The target is the hydrogenase-1 operon protein HyaE from Rhodocyclus tenuis.

Target sequence: MSSLLHSPARRPEEHPLLQALLVRHGYPSLTPESLPDFLALPGESALFFVEDPQRFGETLDLAVILPELVAASPRPLRAGVLMPAAARALAPRYGIQRWPALVFVRGNDYLGALEGTHDWSEYLRLMPQLLAAAGTPAPVVGVPLTRLTSAAGAAS

Starting minibinder: MSEESSADLEELKRLFDKARELLERMEESGESATEAEREEQYEEAIDLILKILRILRRLQRRGVGPDDFIDILLEILRRFARVRRRARR

A model of the two together, with the target as the first chain:
Amino acid sequence: MSSLLHSPARRPEEHPLLQALLVRHGYPSLTPESLPDFLALPGESALFFVEDPQRFGETLDLAVILPELVAASPRPLRAGVLMPAAARALAPRYGIQRWPALVFVRGNDYLGALEGTHDWSEYLRLMPQLLAAAGTPAPVVGVPLTRLTSAAGAAS
Amino acid sequence: MSEESSADLEELKRLFDKARELLERMEESGESATEAEREEQYEEAIDLILKILRILRRLQRRGVGPDDFIDILLEILRRFARVRRRARR
């Protein structure tokens, strides 16, 4: 009977705005196991690293604007969603230090990341710069990563 | 319901109305608008949507269940995407 008096906690991946990315926009939910096949497709991809919106509320800002960023991209851009478990598992591969994050890749090459919250105009300005990058292999110890984090996120 | 939550609900409804009105203008003027006008309207729409989202997050943290408002937001986002696709033709 105690469960009837307590609203069940919604798992982060069940949030309607995150589900809309999968259902309405058709972006795959990627795991460490499925990521290689996704990356084998030609062209650039954006990997959305999701965290629990209750802990990282700005995750929903990125979830809302991601389809519009994809549409505004100067070249064809695929998007894939890494829900929290997959995002935590793959964060070390891309050196993710702030959440939410949008990581740009071309195949197995890392183009850069936008970590934390950015204004729309900043995403629109920065995304083409990252997509134009030559790319690097997976991050290695002692090699700087191209990473752009919001000043507002750092201040909060 | 707290007084802060009531104010947030009032502001949320106001912002939804503003977003709907902007989308209607964008839908009506899409073929006649210049590229600069479309970019300005698009930025304004994104700003309104993000303000709405911030209020929804505040309400969710207080335990106010905003599921109906999320459905409205999703419909606004769908219309916005449609206007964007038409302008790119």

All structures and binding changes here are computed predictions, not measurements.

The first mutant puts phenylalanine in place of the binder's Leu50 and is a poorer predicted binder. Leucine rests against the target's Asp61, but the mutant cannot be placed reliably, so its contacts offer no explanation. The starting design remains the reference, the best design so far.

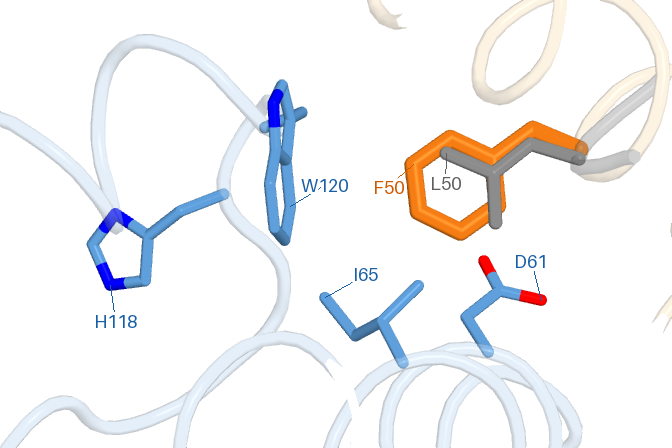
Phenylalanine in place of Leu50 near Asp61, Ile65 and Trp120, with the old side chain gray, the new one orange and target residues blue. Each close-up shows one of several predicted models, with close polar atoms joined by dashes; the text goes by what most predictions agree on, which may be fewer bonds.

With glutamate in place of Arg78, predicted affinity rises sharply. Both side chains only graze the target's Arg24, so the likely benefit is the removal of a positive charge from beside another. This mutant becomes the reference.

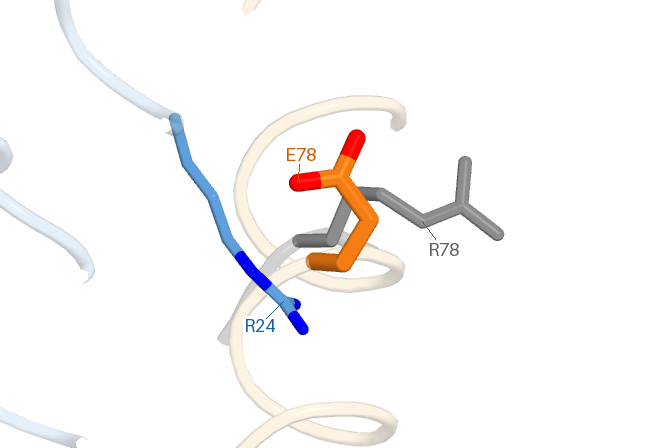
Glutamate in place of Arg78, beside the target's Arg24.

Glutamine in place of Tyr42 is predicted to improve binding and is carried forward. It keeps tyrosine's hydrogen bond to the target's Glu68 and its contact with Trp120, but no longer packs against Glu68. A slimmer polar group may fit more comfortably beside that carboxylate.

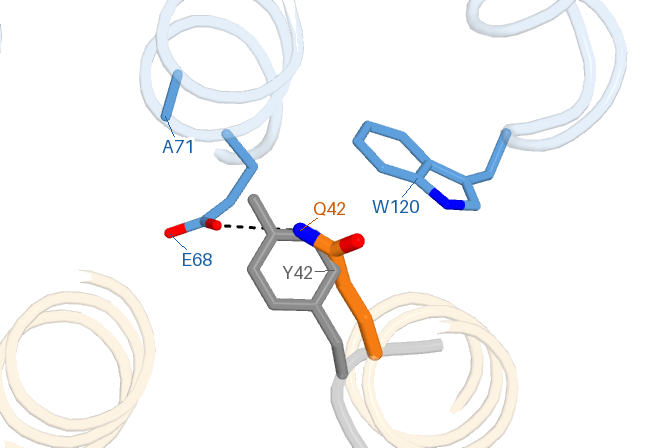
Glutamine in place of Tyr42, with the target's Glu68, Ala71 and Trp120.

Next come methionine in place of Ile46, leucine in place of Pro66 and alanine in place of Ile70. Computed binding goes down. Methionine retains the target's Ile65 and Trp120 and adds Glu68, while position 66 makes no lasting contact either way. Alanine gives up isoleucine's packing on the target's Leu4, Leu5 and Pro16, a plausible but unisolated cause.

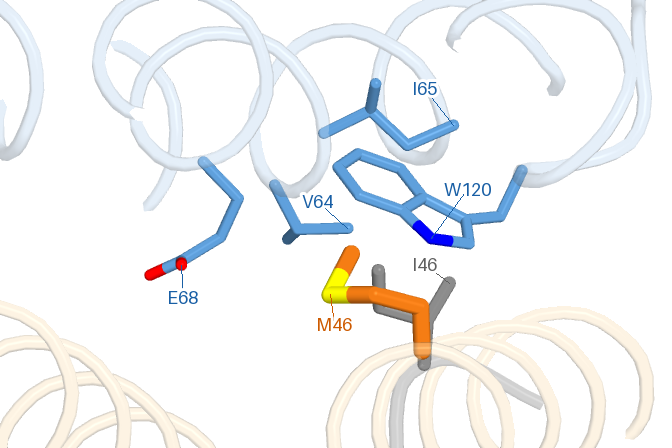
Methionine in place of Ile46, with the target's Ile65, Glu68 and Trp120.

Lysine in place of Asp67 leaves predicted binding unchanged and is not kept. In this reference the aspartate merely brushes the target's Leu4, and lysine finds no stable partner, so little seems to be at stake.

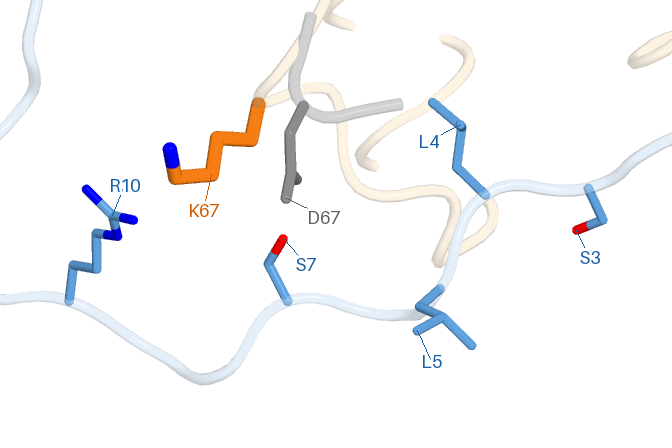
Lysine in place of Asp67, near the target's Leu4 and Arg10.

With glutamine in place of Leu53, aspartate in place of Glu78 and isoleucine in place of Arg84, predicted affinity holds level. Glutamine stays on the target's Leu60 but trades Val64 for Asp61. Aspartate forms a salt bridge with the target's Arg24, while isoleucine loses one with Glu68. Gains and losses may cancel, and the reference stands.

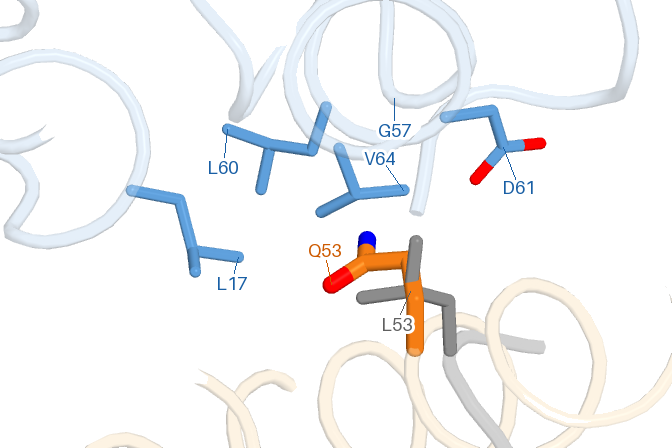
Glutamine in place of Leu53, with the target's Leu60, Asp61 and Val64.

Phenylalanine in place of Leu50, asparagine in place of Gly65 and glutamate in place of Ile72 together give a better predicted binder, the new reference. The ring reaches the target's Ile65 as well as Asp61. On the binder's loop, Asn65 just touches the target's His6, and Glu72 has no steady partner. The added packing may help, but the same phenylalanine alone impaired predicted binding in the starting design, so it cannot simply take the credit.

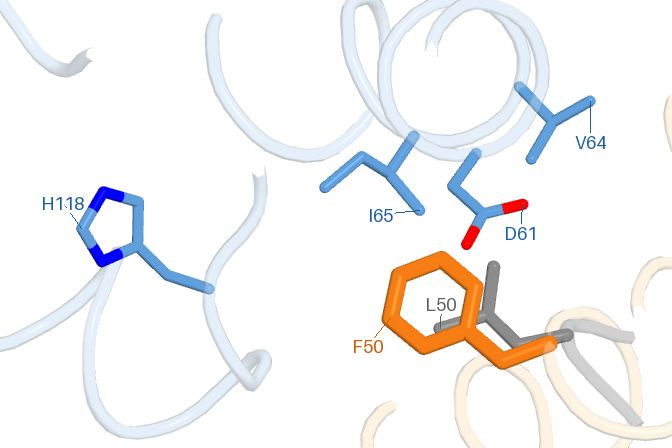
Phenylalanine in place of Leu50, with the target's Asp61, Val64 and Ile65.

Asparagine in place of Asp67, aspartate in place of Ile70 and isoleucine in place of Glu78 are predicted to impair binding severely. In the current reference, Asp67 and Glu78 form salt bridges with the target's Arg10 and Arg24, and both are lost. Position 70 keeps the target's His15 but leaves Pro16 and Leu17, nonpolar partners that probably suit a carboxylate badly. The binder also shifts on the target, and the blame cannot be apportioned.

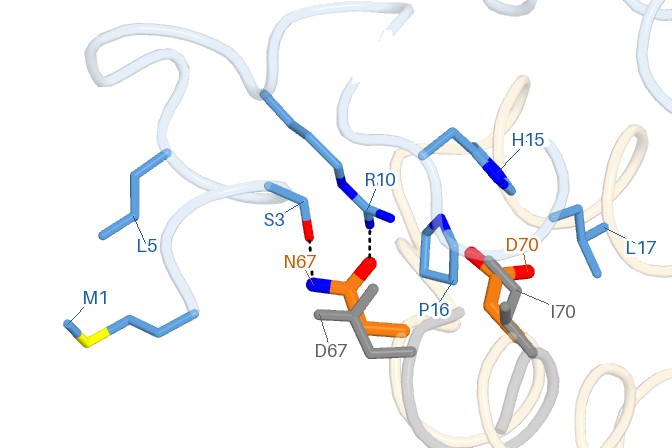
Aspartate in place of Ile70 and asparagine in place of Asp67, with the target's Arg10, His15, Pro16 and Leu17.

Predicted binding is unchanged by tryptophan in place of Glu78, so glutamate stays. The salt bridge to the target's Arg24 gives way to packing against Arg24 and His25. The bridge thus appears replaceable, which fits the idea that removing the original arginine matters most here.

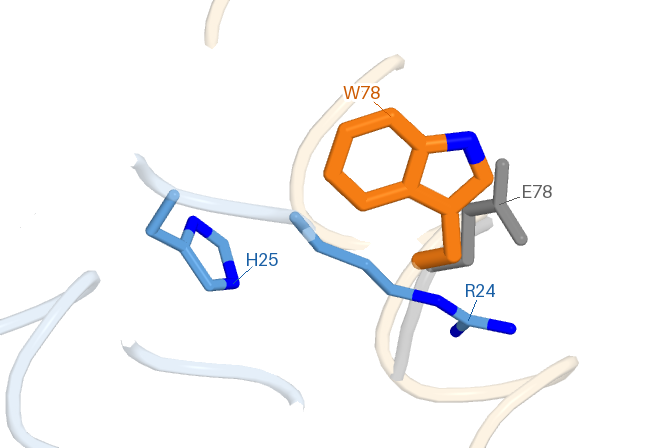
Tryptophan in place of Glu78, against the target's Arg24 and His25.

The next mutant has phenylalanine in place of Ile49, glutamine in place of Ala81 and aspartate in place of Arg82. Computed binding goes up, and all three are kept. Position 49 still packs on the target's Val64. Glutamine hydrogen-bonds to the target's Arg24 and His25, reaching further than alanine could, and aspartate pairs with Arg24 where arginine had no lasting contact. The binder's Arg88 also gains a salt bridge to the target's Glu68. These polar links plausibly explain the gain, though none is tested alone.

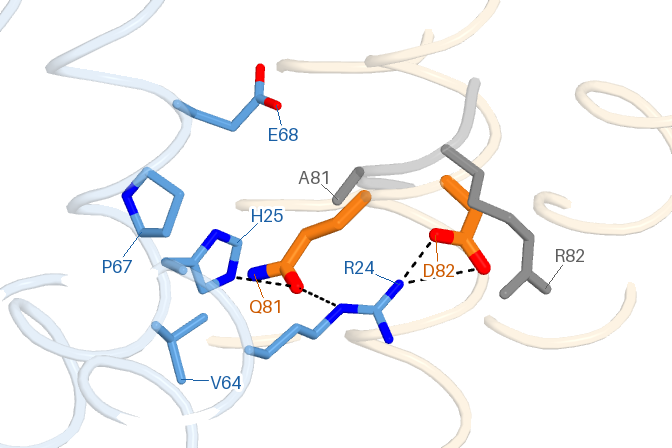
Glutamine in place of Ala81 and aspartate in place of Arg82, with the target's Arg24 and His25.

Predicted affinity falls with phenylalanine in place of Leu53. The ring adds the target's Leu17 and Val64 to leucine's partners, Leu60 and Asp61, but the binder's Ile70 loses its hold on Leu17. The larger side chain may crowd its neighbors, so more contact need not mean a better fit.

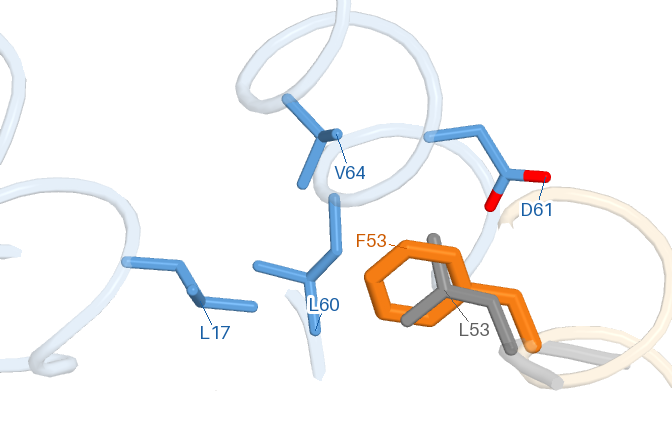
Phenylalanine in place of Leu53, among the target's Leu17, Leu60, Asp61 and Val64.

Combining phenylalanine in place of Leu53, leucine in place of Arg57 and phenylalanine in place of Leu77 makes a far poorer predicted binder. No dependable binding arrangement emerges, so only the old contacts can guide us. Leucine cannot reproduce arginine's salt bridge to the target's Asp61 or its hydrogen bond to the backbone of Gly57. Two rings may also overfill the space around the target's Leu60 and Val64.

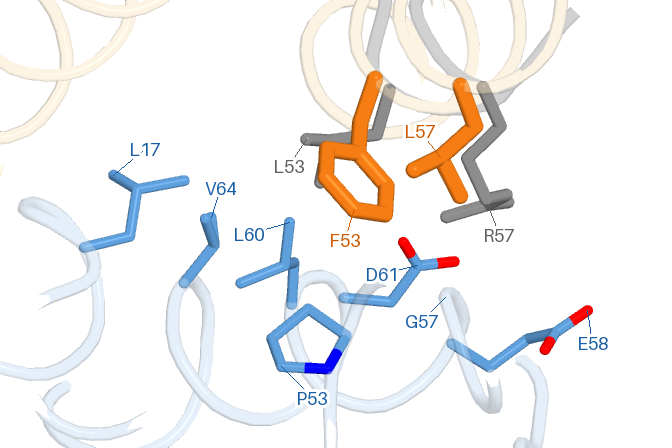
Phenylalanine in place of Leu53 and leucine in place of Arg57, overlaid on the reference's pose near the target's Gly57, Leu60 and Asp61.

Methionine in place of Phe49 makes no real difference to computed binding and is not adopted. Both pack on the target's Val64, suggesting that this contact needs no aromatic ring.

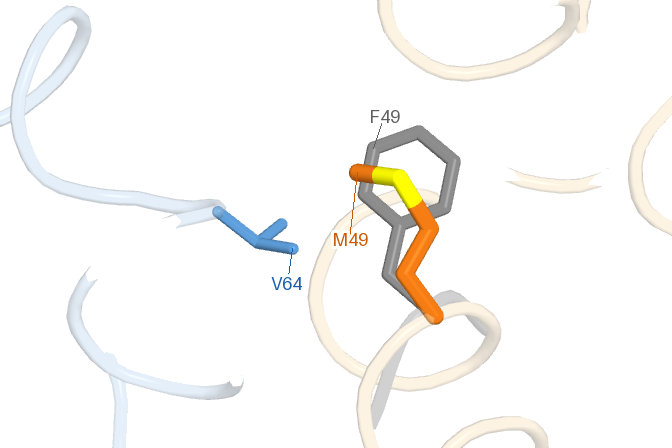
Methionine in place of Phe49, beside the target's Val64.

With phenylalanine in place of Arg57, predicted binding is again unchanged, and arginine stays. The salt bridge to the target's Asp61 and the hydrogen bond to Gly57 disappear. The ring instead lies against the target's Gly57 and Gln54, and the binder's Gln60 also meets Gln54, which may compensate.

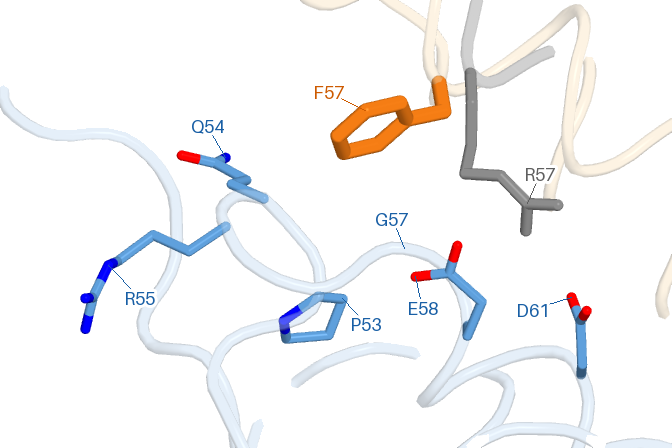
Phenylalanine in place of Arg57, with the target's Gln54, Gly57 and Asp61.

Methionine in place of Arg85 neither raises nor lowers predicted affinity, so the reference stands. It removes a positive charge close to the target's Arg24 and only skims Arg24 and His25. Perhaps the binder's nearby Glu78 and Asp82 already offset that repulsion.

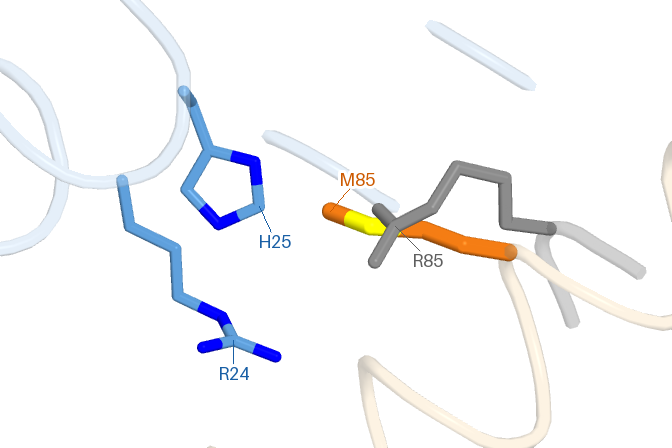
Methionine in place of Arg85, near the target's Arg24 and His25.

Predicted binding is reduced by serine in place of Asp71, alanine in place of Leu73 and methionine in place of Leu77. The first two give up faint contacts with the target's Pro16 and Leu17, while methionine keeps Val64 and adds Leu17. Such small differences do not readily explain the decline.

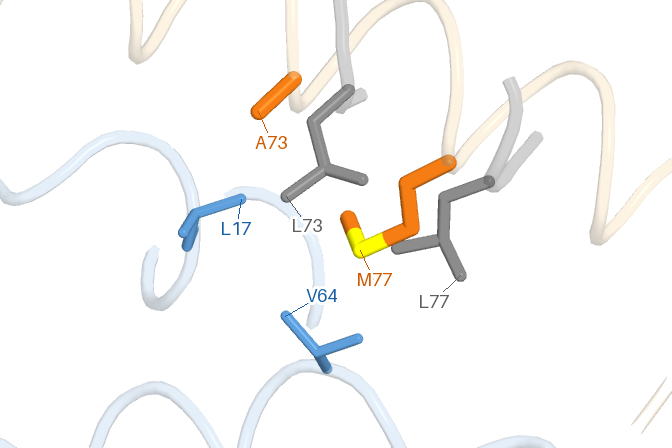
Methionine in place of Leu77 and alanine in place of Leu73, with the target's Leu17 and Val64.

Leucine in place of Ile46, tyrosine in place of Glu78 and glutamine in place of Asp82 yield a poorer predicted binder. Leucine preserves the packing on the target's Ile65 and Trp120. Tyrosine still leans on the target's Arg24, but a backbone hydrogen bond to it is lost, as is the salt bridge from position 82. Removing both acids near this arginine is a likely cause, though leucine's share is unknown.

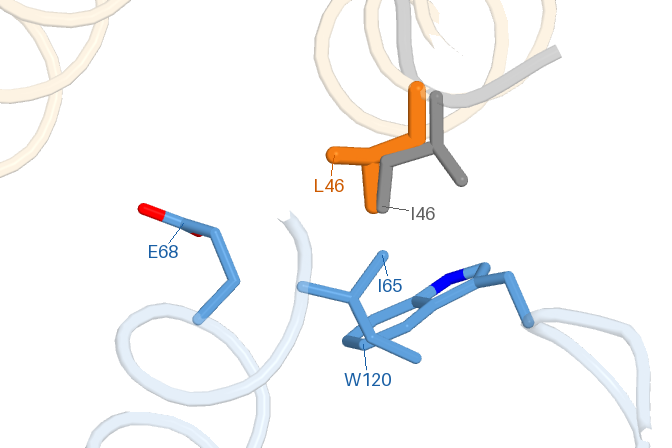
Leucine in place of Ile46, with the target's Ile65, Glu68 and Trp120.

Computed binding stays about the same with methionine in place of Phe50, and the reference is retained. Methionine covers the target's Asp61 and Ile65, as the ring does, and adds Val64. Either hydrophobic side chain seems adequate in this setting.

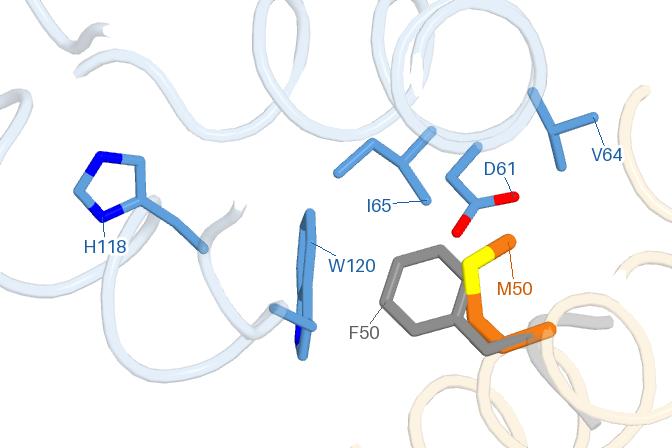
Methionine in place of Phe50, with the target's Asp61, Val64 and Ile65.

The best design is therefore the one carrying Gln42, Phe49, Phe50, Asn65, Glu72, Glu78, Gln81 and Asp82. It is a far better predicted binder than the start, with a confidently modelled interface.

Final sequence: MSEESSADLEELKRLFDKARELLERMEESGESATEAEREEQQEEAIDLFFKILRILRRLQRRGVNPDDFIDELLEILERFQDVRRRARR

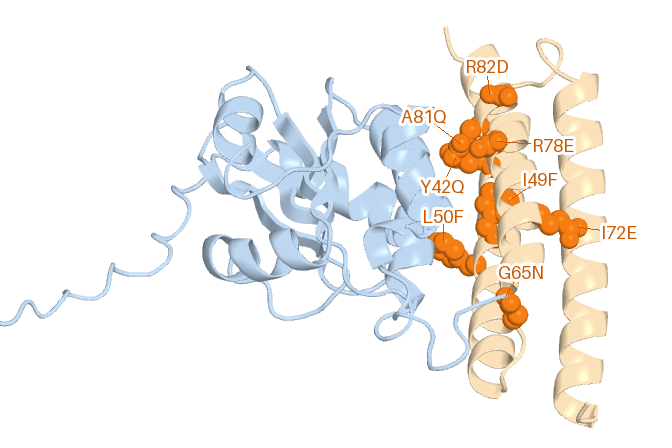
The final complex, with the target pale blue, the binder pale orange and side chains that differ from the start as orange spheres.

The predictions favor a hydrophobic center on the binder's second and third helices. Ile46 covers the target's Ile65 and Trp120, and Leu53 meets Leu60. The binder's Phe49 and Leu77 share the target's Val64, Phe50 reaches Ile65, and Ile70 and Leu74 cover the patch around Leu17. Methionine serves about equally at 49 or 50. A ring at 53 is disfavored, as are the combinations that make 70 small or charged.

Around this center, the predictions favor polar partners for the target's charges. The binder's Gln42, Arg84 and Arg88 engage the target's Glu68, Asp67 meets Arg10, and Arg57 meets Asp61, although phenylalanine does as well at 57. The clearest preference lies at the target's Arg24 and His25, which the binder meets with a hydrogen-bonding glutamine at 81 and acids at 78 and 82. Tryptophan is tolerated at 78, but arginine there is best avoided, and losing both acids appears costly.